The target is an OmpR/PhoB-type domain-containing protein from Aureimonas sp. Leaf324.

Target sequence: MDHRIAICALRGLRPDAIADRLELPTEYVERRRPVVYGMPVTAPGVRPTIQNRLLAVLEEADGEPVTLDTLMGVYDIDDEPQIGTIAVTVCRLRKCGHRITYATRYALVGGSMDLAGASVRMRGIMGRLRQGMASRRELSSAAGCRGLHDINVYVHRLRDRGAVIERHATYILHPPKVLS

Starting minibinder sequence: MVRLIYAYNALRRRLKRDDPELYADLERLKRDEKAFERYIDSIIREMKRNRFSDVQLRAVMRQKLREAAERMR

Here is the predicted structure of the unmutated complex.
């Protein structure tokens, strides 16, 4: 049932229209809609705050980086929030005790994977990017570099070979520390 | 499903700003309940087979949308 509620919500139906379409009580749909967004069951008519939605996105990522573009998805499409609003909300989550880190990460999104004649360091960087988004520090570690300056050069060379590599602002929610 | 919902909202926002023709195609697809359900289910199937990064998930969603739009004409 939650799957069908989610499909209707993505089509833009409001809770009462979802209830009518699926032949469910409106109160049931209102209780379950937050759960589809990764929130606990709420009282009818209560909407999750932006802070709660943002936390849910970060928790669902289970330690993987989440881009700023995806976090902007917590707002209604007709709203035009400023990017700084996300940073303020993350600050509030940190004050609540959540361990959230920020980094600019590179993402391989397409293009040529041709590594013929590529250096060991270029191959190390490409190998790490194939595993997922990576910060300059993570790429430096994968390439065996001591400094971060060379990463820009190697990314440039990979782009010259046709790799499509994007830079993204990203956030990671870390699990709470375990005392045992 | 939660990752899909927020990635989808992020894609809609980018399309409305940067690719209004494909945004219009998405809005048209949403009106056809069965076609939209197939579109979303195809993304869910890809997510079950693959561990997409955030960026990769949006790229898959965009490509699947282009394919669906070509069928609609």

All structures and binding outcomes described here are computed predictions, and none has been measured.

## Mutant 1: Y8F

Y8, in the binder's first helix, lies against the target's L10 and forms a hydrogen bond with its backbone. The predicted binding outlook for Y8F is neutral. Phenylalanine keeps the nonpolar contact but has no hydroxyl for the hydrogen bond, which suggests that the bond contributes little. The starting sequence remains the best design so far.

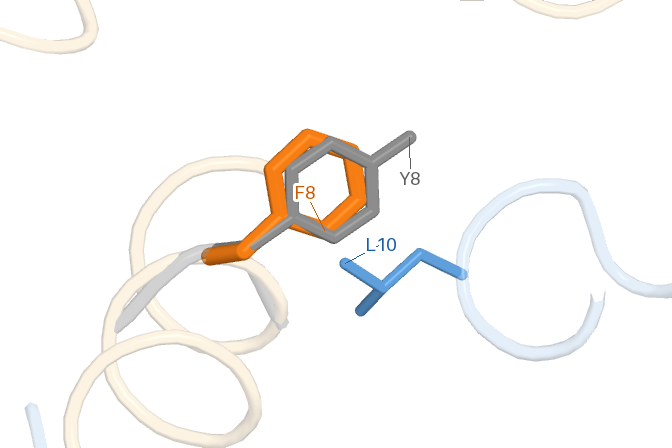
Y8F beside the target's L10, with the old side chain in gray, the new one in orange and target residues in blue. These views use one predicted model apiece and draw its polar contacts as dashes; some don't hold up in repeat predictions, and the text doesn't count them.

## Mutant 2: R12I

One turn farther along the helix, the binder's R12 rests against I77 in a target loop. For R12I, the prediction is that binding stays flat. Isoleucine also meets I77, so the hydrocarbon portion of arginine probably supplies all that this contact needs. The substitution is not kept.

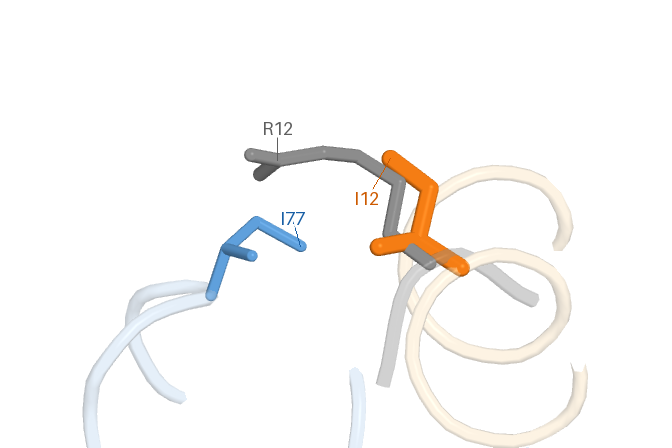
R12I and the target's I77.

## Mutant 3: D41Y

D41, in the binder's third helix, makes a hydrogen bond to the target's H3. The D41Y mutant is predicted to associate about as readily as the best design so far. Tyrosine gives up that bond and settles against the target's I7, while the binder's I40 loses contact with the target's L10. The gains and losses may cancel, and D41 stays.

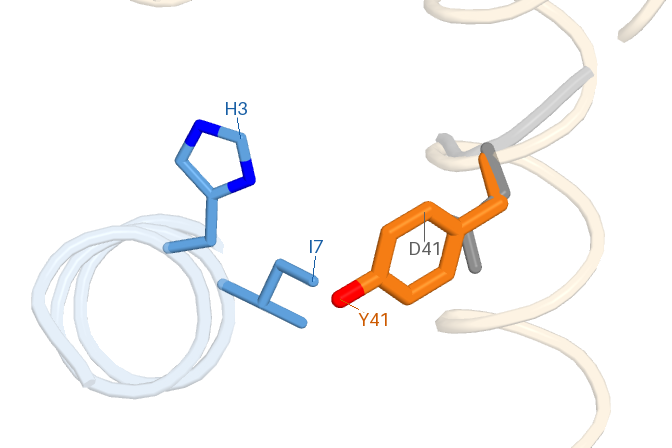
D41Y with the target's H3 and I7.

## Mutant 4: K30M

The binder's K30, in the second helix, lies along the target's R11 and bonds to it through its own backbone. With K30M, the binder is expected to grip the target about as well as before. Methionine preserves both interactions, plausibly because neither requires the lysine's charge. Minor contact changes elsewhere bring no net benefit, and K30 is retained.

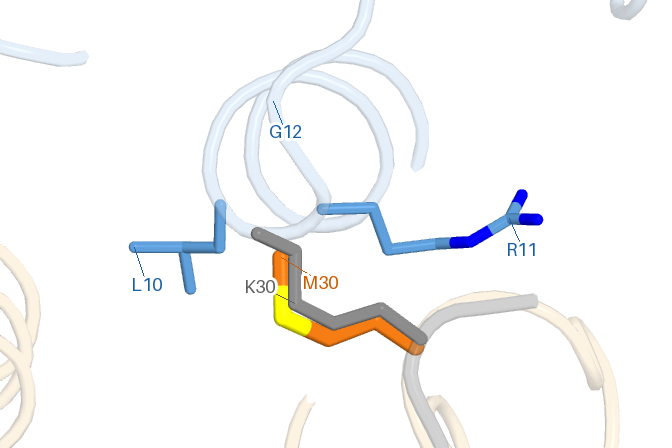
K30M near the target's L10, R11 and G12.

## Mutant 5: Y23F

Also in the binder's second helix, Y23 only grazes the target's I77. The computed outlook for Y23F is no real change in binding. Phenylalanine makes no lasting contact with the target, so there was apparently little here to lose. The starting sequence is still the best design so far.

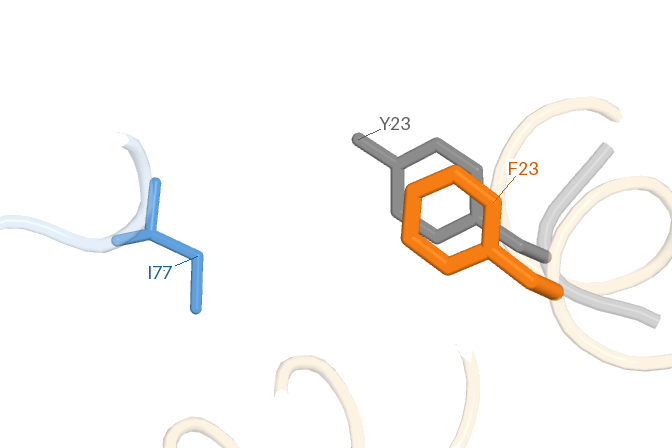
Y23F and the target's I77.

## Mutant 6: R3M

Near the beginning of the binder's first helix, R3 leans against the target's E60 without forming a salt bridge. The call for R3M is that predicted binding goes up. Methionine reaches the target's V57, and its backbone forms a hydrogen bond with E60. The binder's neighboring V2 trades its nonpolar contact with E60 for a backbone hydrogen bond and gains contact with the target's A56 and V57.

A flexible, uncharged side chain probably lets this end of the helix sit more snugly on the nonpolar patch. The R3M mutant becomes the best design so far.

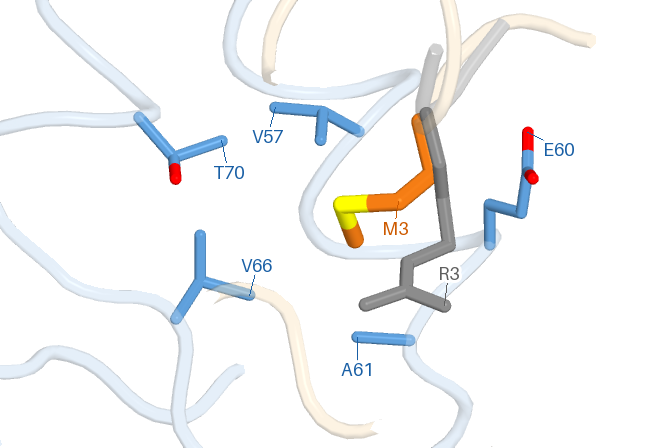
R3M among the target's V57, E60, A61, V66 and T70.

## Mutant 7: Y8A

In the best design so far, the binder's Y8 still covers the target's L10, although its hydrogen bond is absent. The Y8A mutant is predicted to associate less readily. Alanine scarcely reaches L10. Since phenylalanine was tolerated earlier, the likely requirement is enough nonpolar bulk to cover the leucine. Y8 stays.

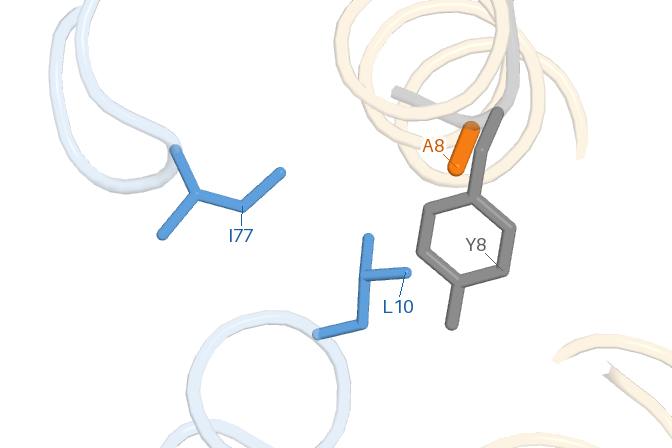
Y8A with the target's L10 and I77.

## Mutant 8: I44V

I44, in the binder's third helix, touches the target's H3. With I44V, the modelled grip on the target is about the same. The shorter valine only brushes H3, and a salt bridge appears between the binder's E33 and the target's R4. Either the histidine contact matters little or the new bridge offsets it. The substitution is not adopted.

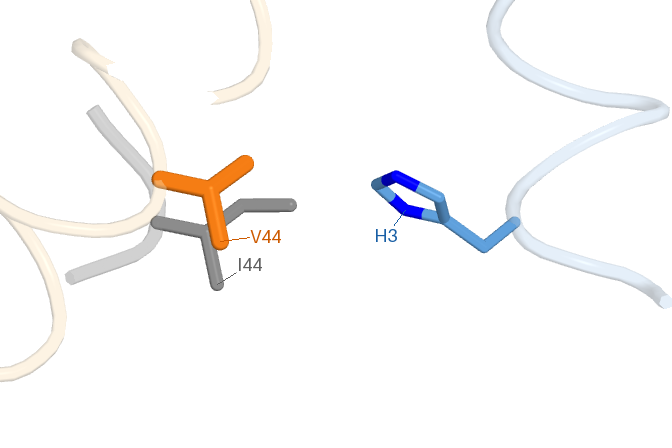
I44V beside the target's H3.

## Mutant 9: K16R

K16, toward the end of the binder's first helix, touched the target's I77 in the starting model but has no stable partner in the best design so far. The predicted binding outlook for K16R is positive. Arginine lies against I77, donates a hydrogen bond to its backbone and forms salt bridges with the target's D78 and E80.

The longer reach and broad guanidinium group of arginine probably let it engage backbone and acidic side chains at once, as lysine does not here. K16R joins R3M in the best design so far.

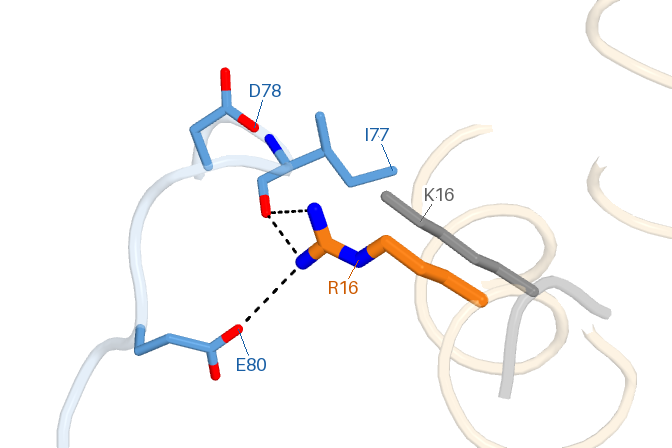
K16R with the target's I77, D78 and E80.

## Mutant 10: Y8F

The binder's Y8, still resting on the target's L10, is changed to phenylalanine again, now alongside R3M and K16R. Predicted binding comes out flat. The ring keeps its place on L10, and the first helix gains some contacts elsewhere without a net benefit. The hydroxyl thus appears dispensable in both backgrounds, but Y8F offers no advantage and is not kept.

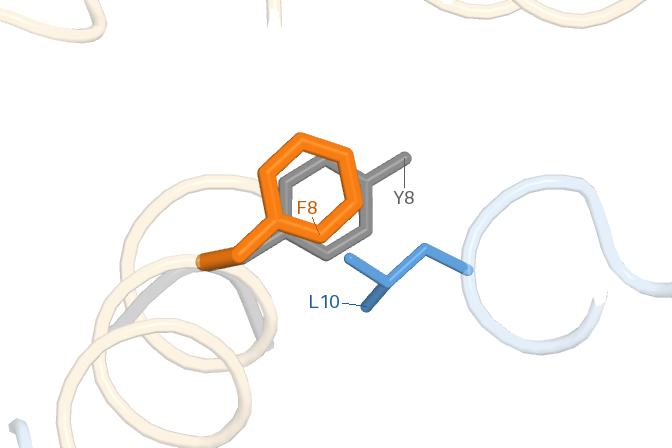
Y8F and the target's L10.

## Mutant 11: R58Y

R58, in the binder's fourth helix, forms hydrogen bonds with the target's T67 and T70. Its salt bridge to the target's D69, present at the start, is absent from the best design so far. The R58Y mutant should, by the prediction, associate just as readily. Tyrosine bonds to both the side chain and the backbone of T70, apparently exchanging one set of polar contacts for another of similar value. R58 stays.

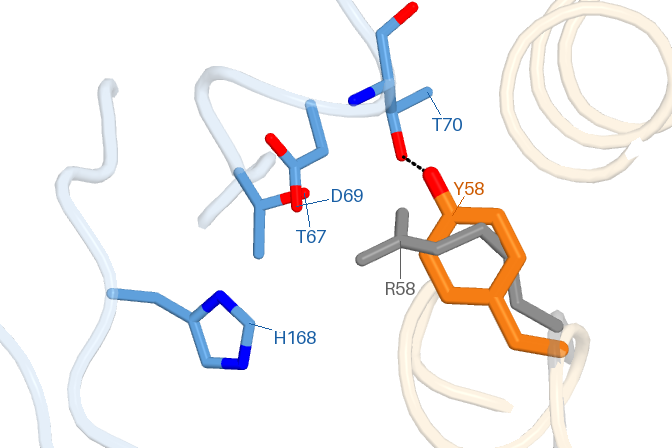
R58Y near the target's T67, D69, T70 and H168.

## Mutant 12: D54Q

The binder's D54, also in the fourth helix, nestles against the target's V66, T67 and T70. It forms hydrogen bonds with both threonine side chains and the T67 backbone. With D54Q, the binder is predicted to grip the target far worse. Glutamine loses this whole network and bonds only to the backbone of the target's P65. The binder's M1 and V2 also lose contacts around the target's A56, V57 and E60.

A short carboxylate seems well matched to the closely spaced hydrogen bond donors here, whereas a longer, neutral amide is not. D54 is retained.

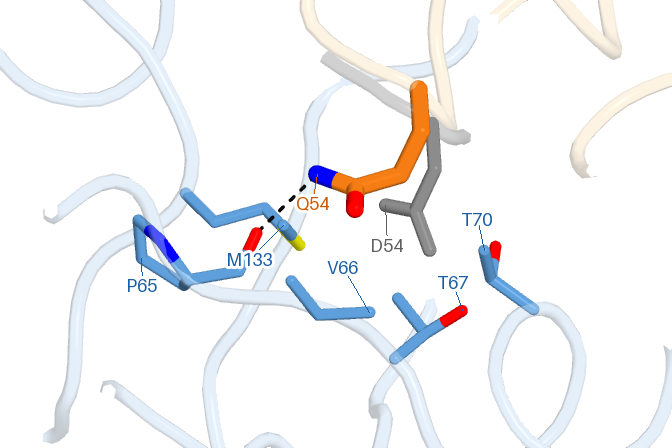
D54Q among the target's P65, V66, T67, T70 and M133.

## Mutant 13: F36I

F36, in the binder's third helix, spans the target's I7, L10 and R11. The modelled binding outlook for F36I is neutral. Isoleucine keeps only the R11 contact, while the binder's first helix gains some contacts and loses others. The contacts do not clearly explain why losing the ring costs so little. The substitution is not carried forward.

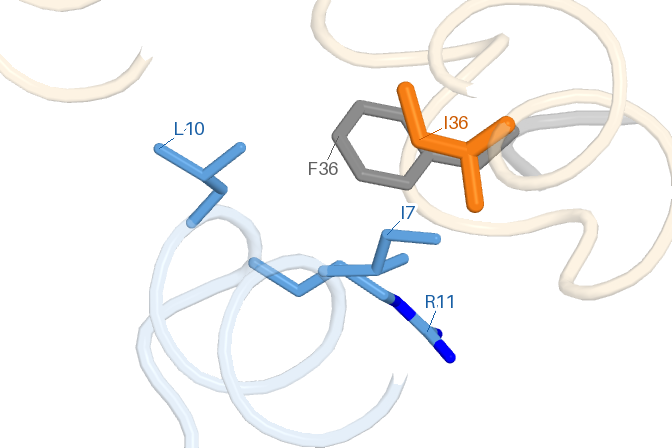
F36I with the target's I7, L10 and R11.

## Mutant 14: R31I

The binder's R31, in the second helix, makes only glancing contact with the target's R11. For R31I, the computed call is that binding goes down. The new residue forms a backbone hydrogen bond to R11, and no contact is lost elsewhere, so the interface contacts do not account for the decline. R31 stays.

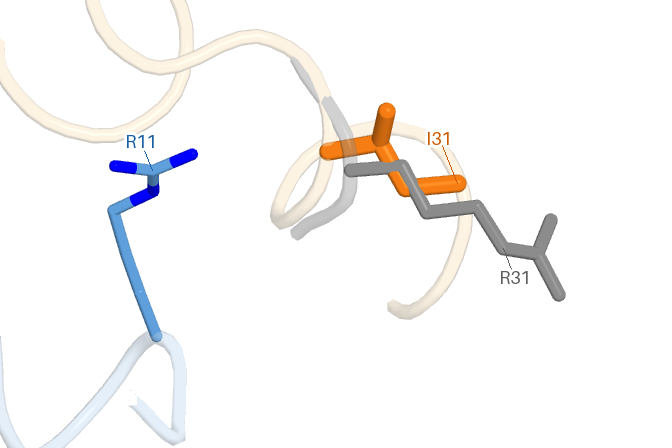
R31I beside the target's R11.

## Mutant 15: R58K

The binder's R58, still bonded to the target's T67 and T70, is now replaced by lysine. The R58K mutant is predicted to associate more readily than the best design so far. Lysine gives up T67, keeps a hydrogen bond to T70 and forms a salt bridge with the target's D69. The binder's M3, Y6 and A10 gain contact with the target's V66, V57 and T70, respectively.

The compact charged tip of lysine may fit between D69 and T70 better than arginine does, while supplying a charge that tyrosine lacks. R58K is added to the best design so far.

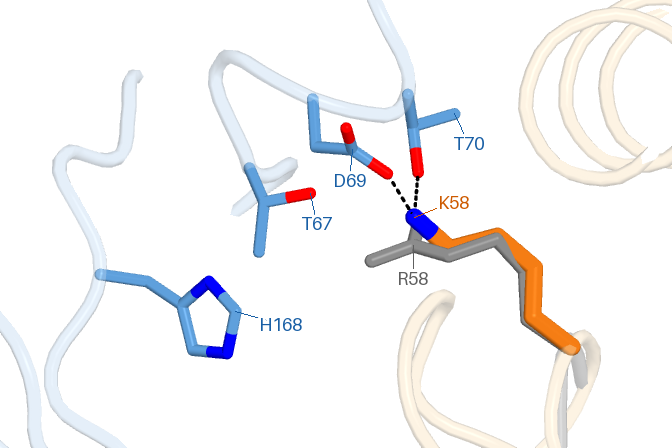
R58K near the target's T67, D69, T70 and H168.

## Mutant 16: Y6W

Y6, in the binder's first helix, is surrounded by the target's Y37, R53, V57, G73 and V74, and forms a hydrogen bond with the Y37 backbone. With Y6W, the expected grip on the target is far worse. Tryptophan still meets R53, V57 and V74 but loses G73 and all contact with Y37. Farther away, the salt bridge between the binder's R51 and the target's E64 disappears.

The larger ring system probably cannot sit as tyrosine does, and it has no hydroxyl to make the same bond. Y6 is retained.

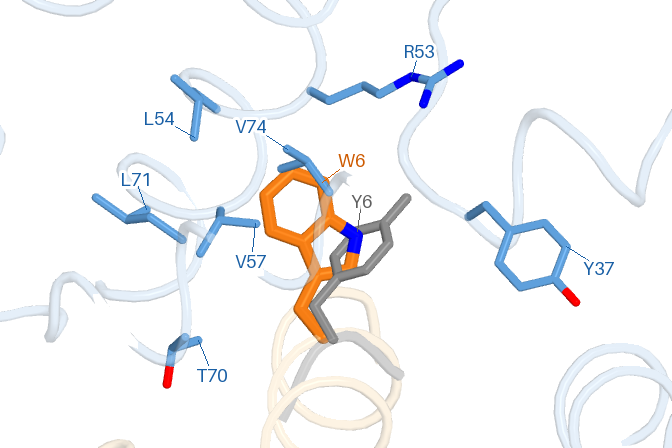
Y6W among the target's Y37, R53, L54, V57, T70, L71 and V74.

## The final design

The best design overall carries R3M, K16R and R58K. It is predicted to bind far better than the starting design, and its interface is modelled with confidence.

Final sequence: MVMLIYAYNALRRRLRRDDPELYADLERLKRDEKAFERYIDSIIREMKRNRFSDVQLKAVMRQKLREAAERMR

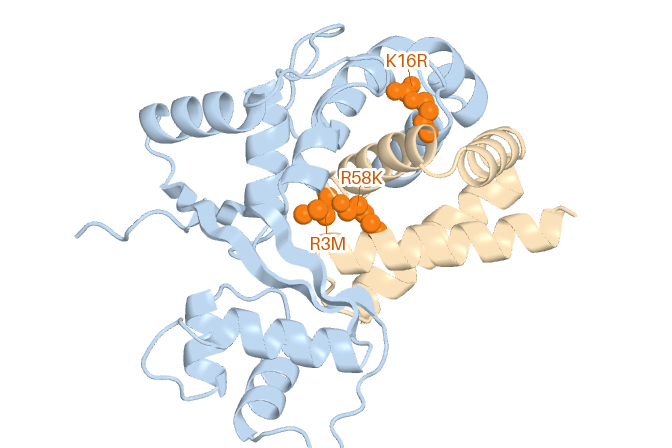
The final complex, with the target in pale blue, the binder in pale orange and the side chains that differ from the start as orange spheres.

## What this target wants from a binder

The predictions favor a binder anchored by Y6 in its first helix and D54 in its fourth. Tyrosine suits the pocket formed by the target's Y37, R53, V57, G73 and V74, and aspartate suits the target's T67 and T70. The one larger replacement tried at each position carries a heavy predicted cost.

Around these anchors, the models favor methionine at binder position 3, against the target's V57 and V66, and an aromatic ring at position 8, over the target's L10. Positive charge is favored where it can reach an acidic partner, and the choice of residue matters: arginine at binder position 16 for the target's I77 and D78, but lysine at position 58 for the target's D69 and T70.

Binder positions 12, 23, 30, 36, 41 and 44 each tolerate the substitution tried, with no predicted gain. The changes to avoid, on these predictions, are tryptophan at position 6, glutamine at 54, alanine at 8 and, for reasons the contacts leave open, isoleucine at 31.